Side-chain edits in a nanobody against a TfoX domain protein

The target was a TfoX N-terminal domain-containing protein. Its site spanned strands and loops rich in methionine and phenylalanine, along with several lysines and arginines.

Target sequence: MAYDNFLADRIRLCLKEKHISFEEKKMMGGLCFMVEDKMCVGVVKDNLMARIDPDIYDKALQKKGCREMDFTGRPMKGFVFVEPEGIDLDQDLNYWIQLCLKYNPKAKSSKKKQP

Starting nanobody: ELQLVESGGGLVQAGGSLTVSCAASGDISGILLMGWSRQAPGKERELVAEISSRDLIDYADTVKGRFTISRDNAKNTLYLQMNSLKPEDTAMYYCAALQAIPGNNIREHWGQGTQVTVSG

Co-folded model of the target and the binder:
């Protein structure tokens, strides 16, 4: 049970080149890149996990390789998986990462620090 | 709150079969994926099997071909069918879920575990 380390390296490089501060969090089956204490982008197996603006969610689902995260039939709008065919090219990966970065500061922080 | 409760563990002979179950209750919205991990005595917890949205499934190499993960969405229950069990499969088996939470990020939830012991 491992996530794609080459994809993770591609994400690290992209974030570092954009001068984005991030923290990596290992999770079951994957790796999440946290930006400003919010999930921004991640890797689950060989899929990109992306948190994007809910307003563009339906349009994003039309793009090659993009799929809903609807495990229980109750998807969270704005969270998608992108299969390898949608991120094989560096320009396609950069497209998704830029969408995630664009949304990240817009995500409202209503969270209280929980013990 | 999302709650995960495992059941179905027990003692089984090598070569035997066992199914463990994980019932999800409470706030089950926004679940991105669920899976099974195990921890043998003196070892670190390892991921065993995982199922994500759209039924993307993956297994640890050590269990491929012997274990099957499945789910019943009507019952909000995750299953792990374990066949051809070996003494090396002896472990506490934990159910876990990754959940998207509004206004927050991602939360990882764990059950209390169910013990599987394979003798012989």

All structures were modeled, so every effect on binding is a prediction rather than a measurement. Numbering is sequential along each chain, and residues are the nanobody's unless marked as the target's. Each variant was compared with the reference, the best design so far, initially the starting nanobody.

I31Y/G35Y, in CDR1, scored below the reference. I31 had rested against target F71 and T72, while G35 had grazed target M28. The variant could not be placed reliably, so crowding by either tyrosine was only a possible explanation.

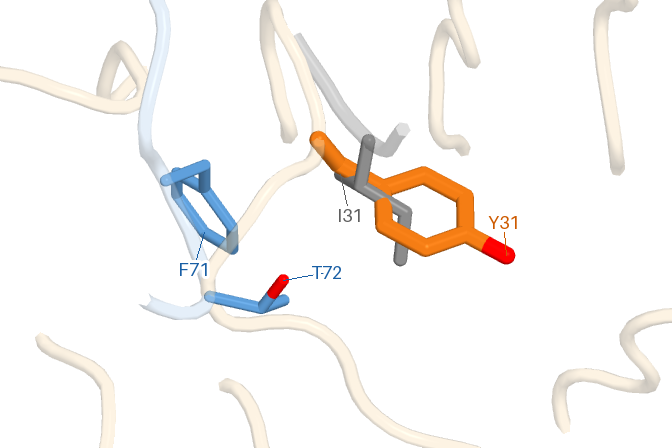
I31Y overlaid on the earlier pose near target F71 and T72, with the old side chain gray, the new one orange and target residues blue. These views use one predicted model apiece and draw its polar contacts as dashes; the text follows the consensus of the predictions, so the two can differ.

The CDR3 pair N104W/E108K also scored below the reference. The N104 backbone had hydrogen-bonded to target R51, and E108 to the backbone of target M28. With the new binding geometry uncertain, neither edit could be singled out.

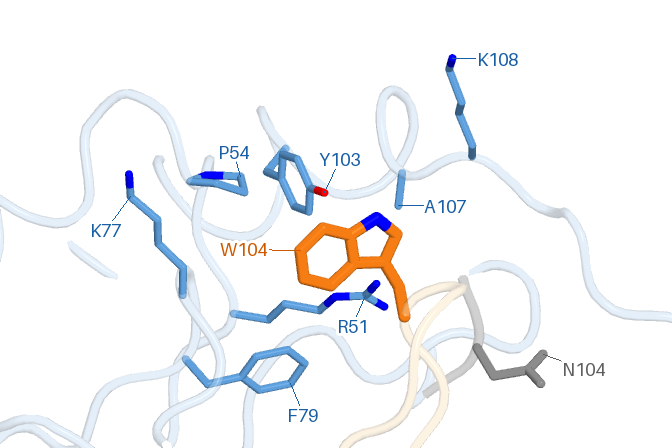
N104W overlaid on the earlier pose near target R51, F79 and K108.

G103D, in CDR3, scored level with the reference and was set aside. Glycine had skimmed target K108 through S110. Aspartate packed against target K108, but N105 lost contact with target M34.

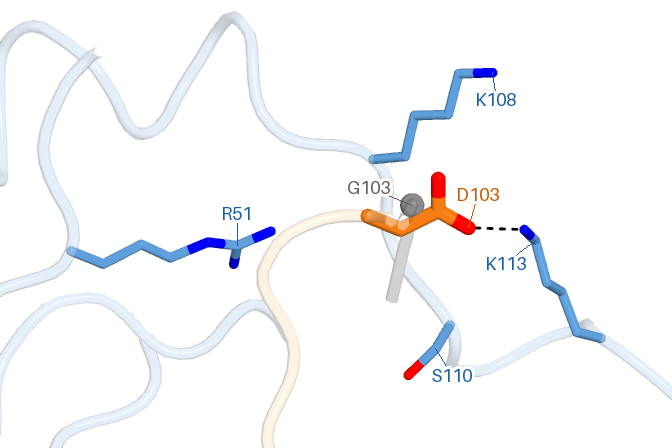
G103D beside target R51, K108 and S110.

In CDR2, S53Y/R54N made little difference. Tyrosine kept serine's contact with target F71, reached target F81 and hydrogen-bonded to target N47. Asparagine replaced a positive charge near target R67 with hydrogen bonds to target R67 and E83. The loss of backbone bonds from G30 and N104 may have offset these gains.

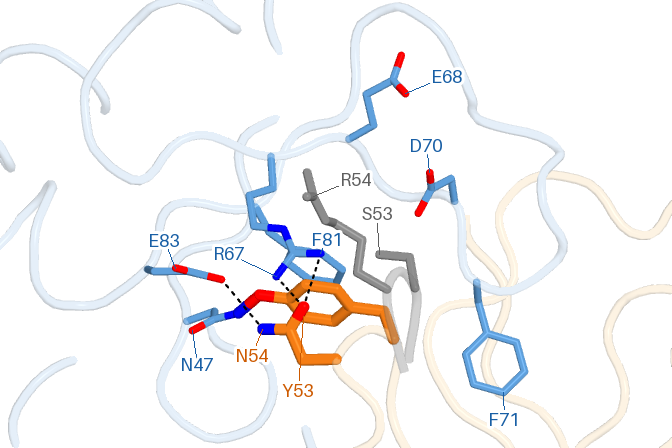
S53Y/R54N among target N47, R67, F71, F81 and E83.

G35S/L98I, spanning CDR1 and CDR3, came in below the reference. G35 had lain near target M28, and L98 against target M27. Added bulk or altered branching might have fitted poorly there, but no dependable pose emerged to show it.

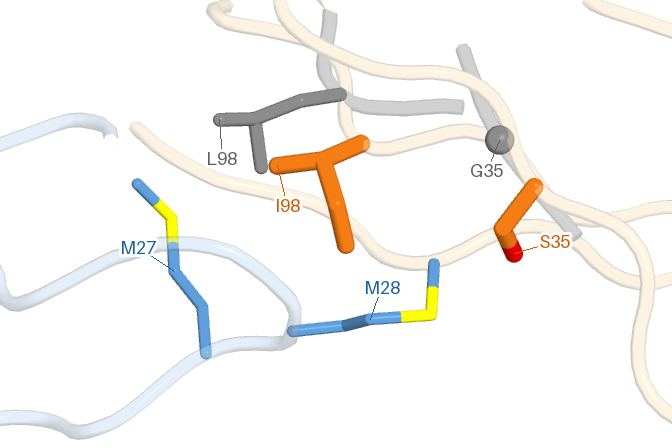
G35S/L98I near target M27 and M28.

N105R, in CDR3, scored below the reference too. Asparagine had hydrogen-bonded to target R51 and the backbone of target D37 and M39. The variant's placement was uncertain, but long, positive arginine probably could not replace a compact amide that both donates and accepts hydrogen bonds.

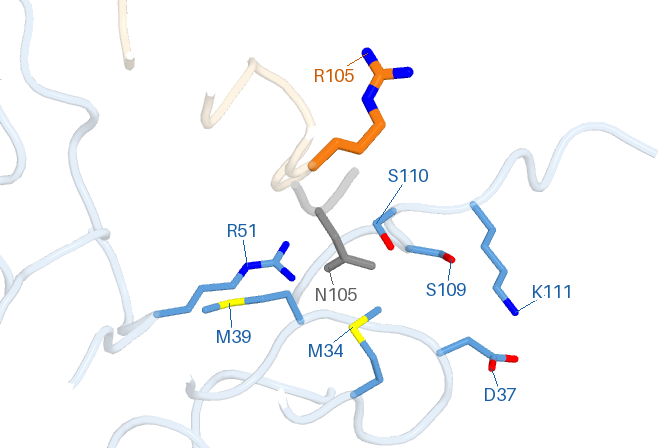
N105R near target D37, M39 and R51.

The CDR2 edit R54Q roughly tied with the reference. Glutamine still leaned on target R67 without bringing a like charge, suggesting that the repulsion had cost little.

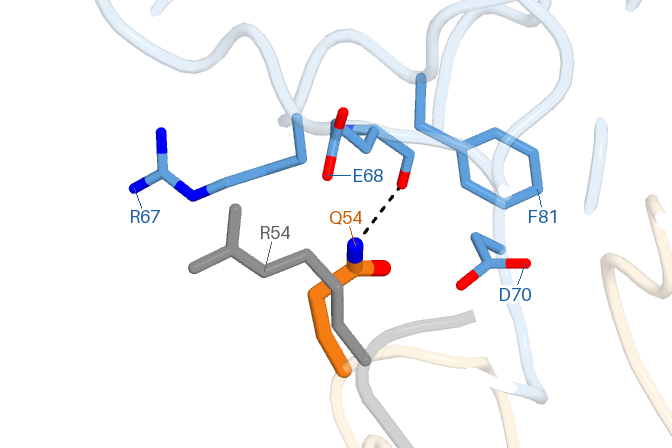
R54Q beside target R67, E68 and D70.

S53G, in CDR2, scored above the reference and was carried forward. Serine had pressed on target F71, whereas glycine only brushed target D70 and F71, and D58 lost its salt bridge to target K45. These contacts did not explain the gain, though glycine may have let the loop settle more comfortably.

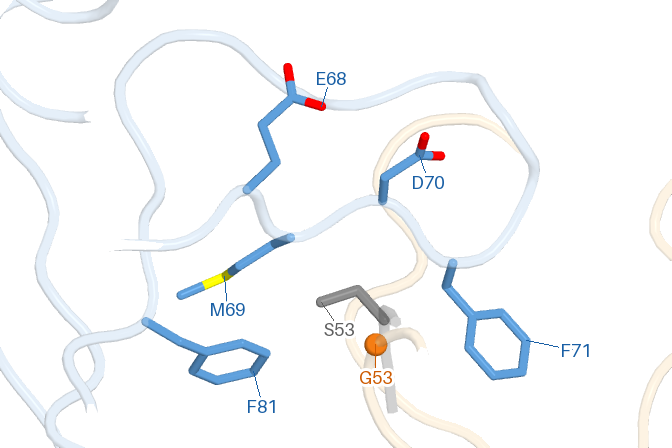
S53G near target M69, D70 and F71.

D55E, also in CDR2, scored about even with this new reference. Neither acidic side chain made a lasting contact with the target.

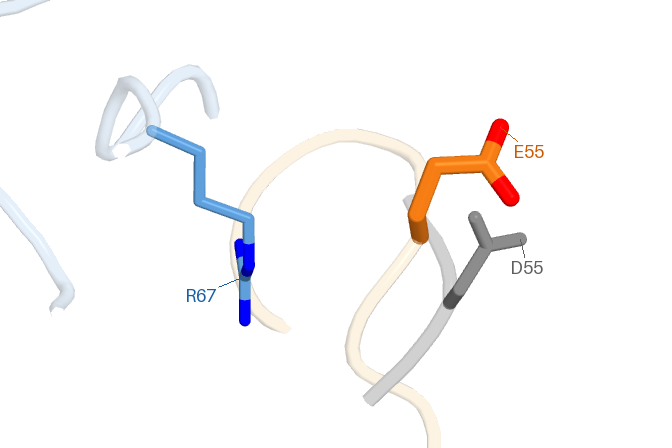
D55E with target R67.

Further along CDR2, I57E left the standing unchanged. The position lost its backbone hydrogen bond to target K45, while E108 picked up contact with target M27.

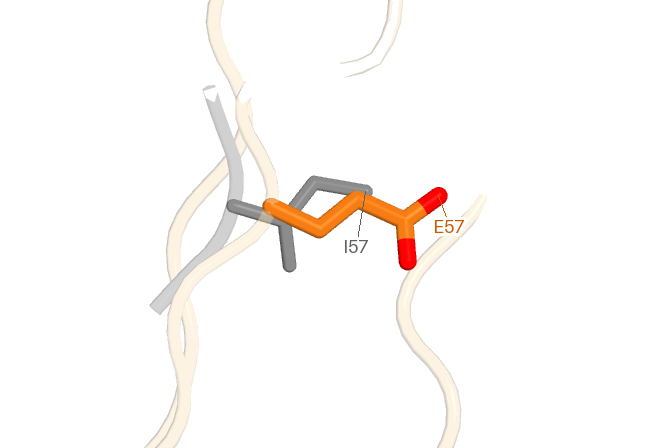
I57E, with no target residue close enough to draw.

L32F/N104K, in CDR1 and CDR3, scored above the reference and replaced it. Leucine had touched target M69, while phenylalanine reached target M49, M69 and F81, a hydrophobic patch suited to an aromatic ring. N104 had by then no stable contact, whereas the K104 backbone bonded to target R51. I31 also gained a backbone bond to target F71. Neither edit was tested alone, so the credit belonged to the pair.

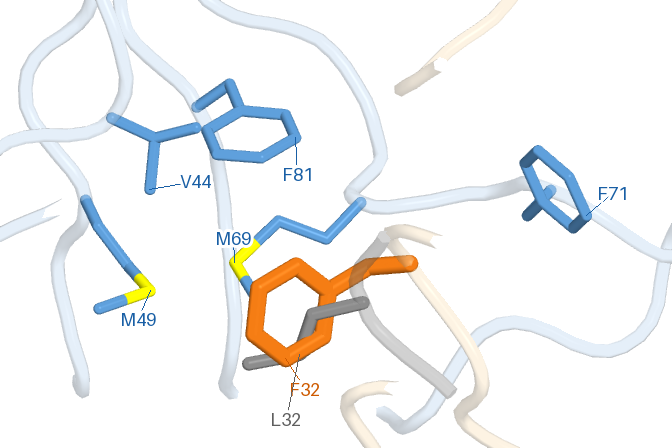
L32F among target M49, M69, F71 and F81.

K104Y scored on a par with the reference. Tyrosine gave up the backbone bond and only grazed target R51 and F79, which suggested that this bond was dispensable.

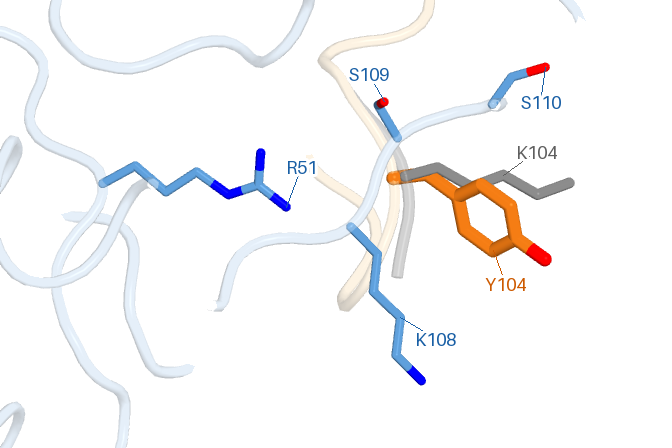
K104Y near target R51, K108 and S110.

L33I/I106M, in CDR1 and CDR3, fell below the reference. Isoleucine kept leucine's contact with target M28 and added target G29 and V44. Methionine retained target M39, M49 and F79 and added target M27. Elsewhere, I28 left target R74 and K104 lost its backbone bond. Broader packing thus brought no benefit, and the contacts did not reveal which edit was responsible.

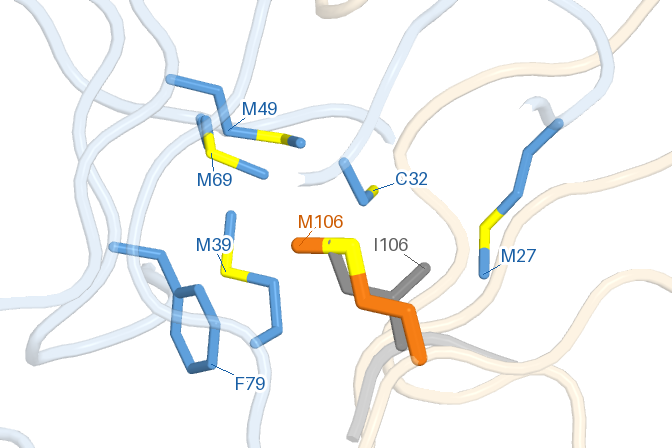
I106M among target M27, M39, M49 and F79.

S29W/K104Y, in the same two loops, scored much like the reference. Tryptophan lay against target R74, which serine had scarcely reached, and tyrosine traded the bond to target R51 for contact with target S110. Since K104Y alone had been neutral, the tryptophan appeared to add little.

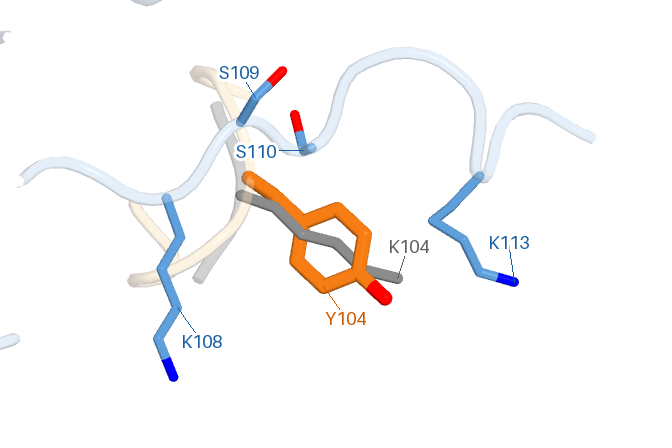
K104Y beside target K108, S109 and S110.

With N105K, the design scored far below the reference. Lysine held no consistent contact, forfeiting asparagine's hydrogen bonds to target D37, M39 and R51, and F32 slipped away from target F81. Together with N105R, this implied that a short, neutral amide suited the spot better than a long cation.

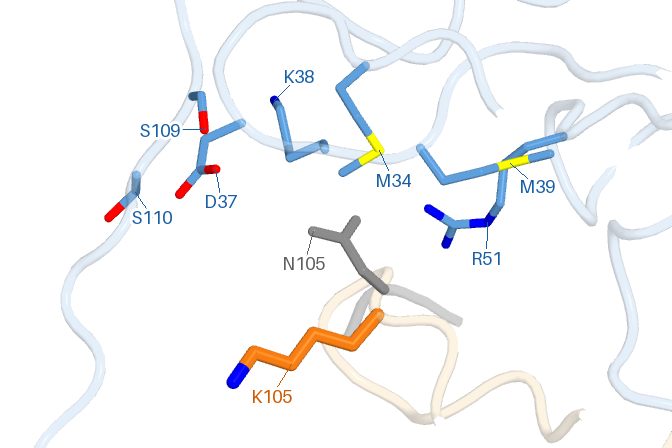
N105K near target D37, K38, M39 and R51.

L56I, in CDR2, finished level with the reference. A glancing contact with target R67 gave way to equally faint ones with target K45 and N47.

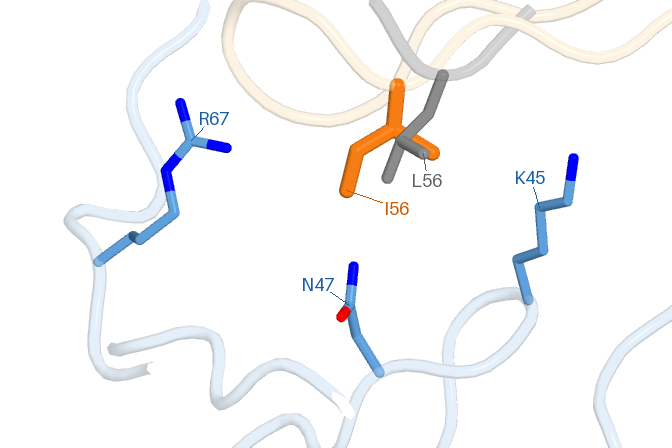
L56I near target K45, N47 and R67.

E50L/G103D, in CDR2 and CDR3, scored above the reference, and both edits were kept. Leucine, like glutamate, packed against target M1, and aspartate made fuller contact than glycine with target K108. L56 and D58 gained contact with target K45, and the backbone bond to target R51 passed from K104 to P102. G103D had been neutral in an earlier background, hinting that a nonpolar side chain beside methionine helped, although E50L was never isolated.

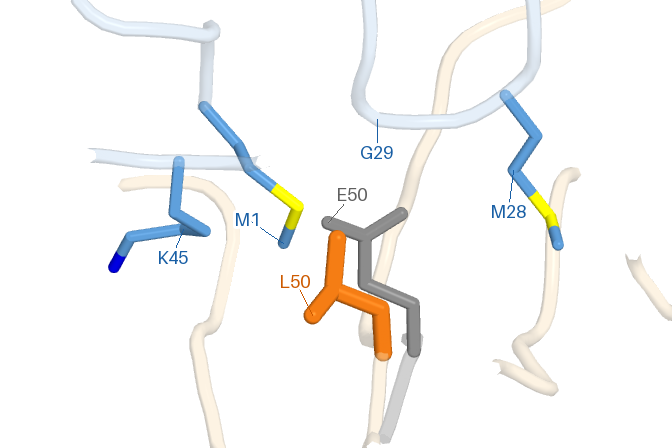
E50L among target M1, M28, G29 and K45.

At the same CDR2 position, L50Y scored above the reference and was retained. Tyrosine preserved the contact with target M1 and extended to target M28 and G29, plausibly because its ring covered more of this nonpolar surface than leucine or glutamate. F32 also reached target M27, while target K45 exchanged its contacts with L56 and D58 for a bond to the I57 backbone.

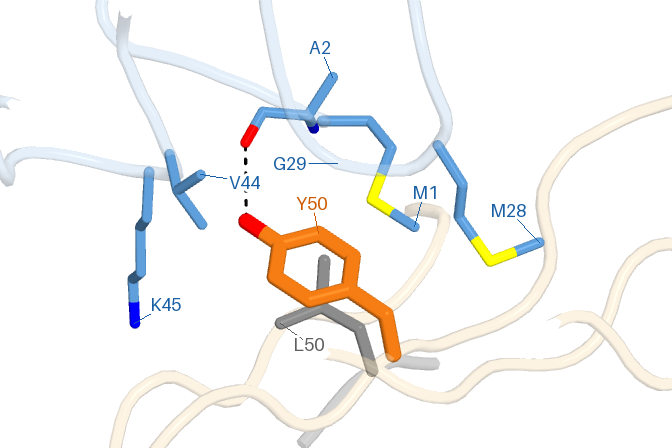
L50Y among target M1, M28, G29 and V44.

This last variant was the best overall. It carried L32F/E50Y/S53G/G103D/N104K relative to the start, scored far above it and had a confidently predicted interface.

Final nanobody: ELQLVESGGGLVQAGGSLTVSCAASGDISGIFLMGWSRQAPGKERELVAYISGRDLIDYADTVKGRFTISRDNAKNTLYLQMNSLKPEDTAMYYCAALQAIPDKNIREHWGQGTQVTVSG

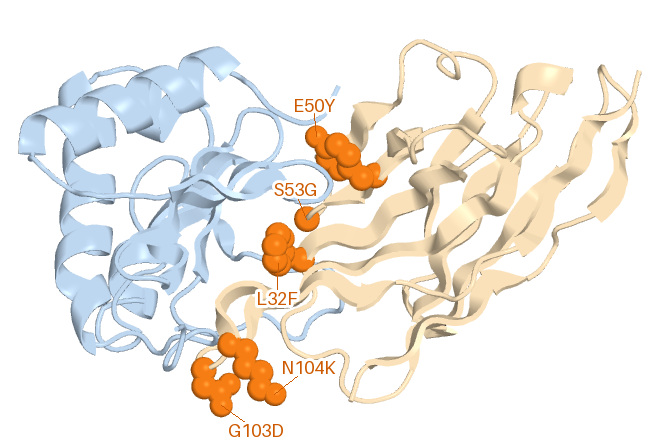
The final complex, with the target pale blue, the nanobody pale orange and side chains that differ from the start as orange spheres.

Against this target, the predictions favored hydrophobic cover for the methionines. An aromatic ring at position 50 met target M1 and M28, and another at 32, introduced alongside K104, met target M27, M49 and M69, with L33, L98 and I106 supplying aliphatic packing. I31, M34, I51 and framework R71 surrounded target F71, beside which glycine was preferred to serine at 53. The clearest polar preference was for asparagine at 105, bonding to target R51 and the target backbone.

Positions 54 through 57 tolerated the substitutions tried, and 104 accepted lysine or tyrosine. The predictions disfavored long, positive side chains at 105, as well as the pairs I31Y/G35Y, G35S/L98I, N104W/E108K and L33I/I106M, each of which altered residues already engaged with the target.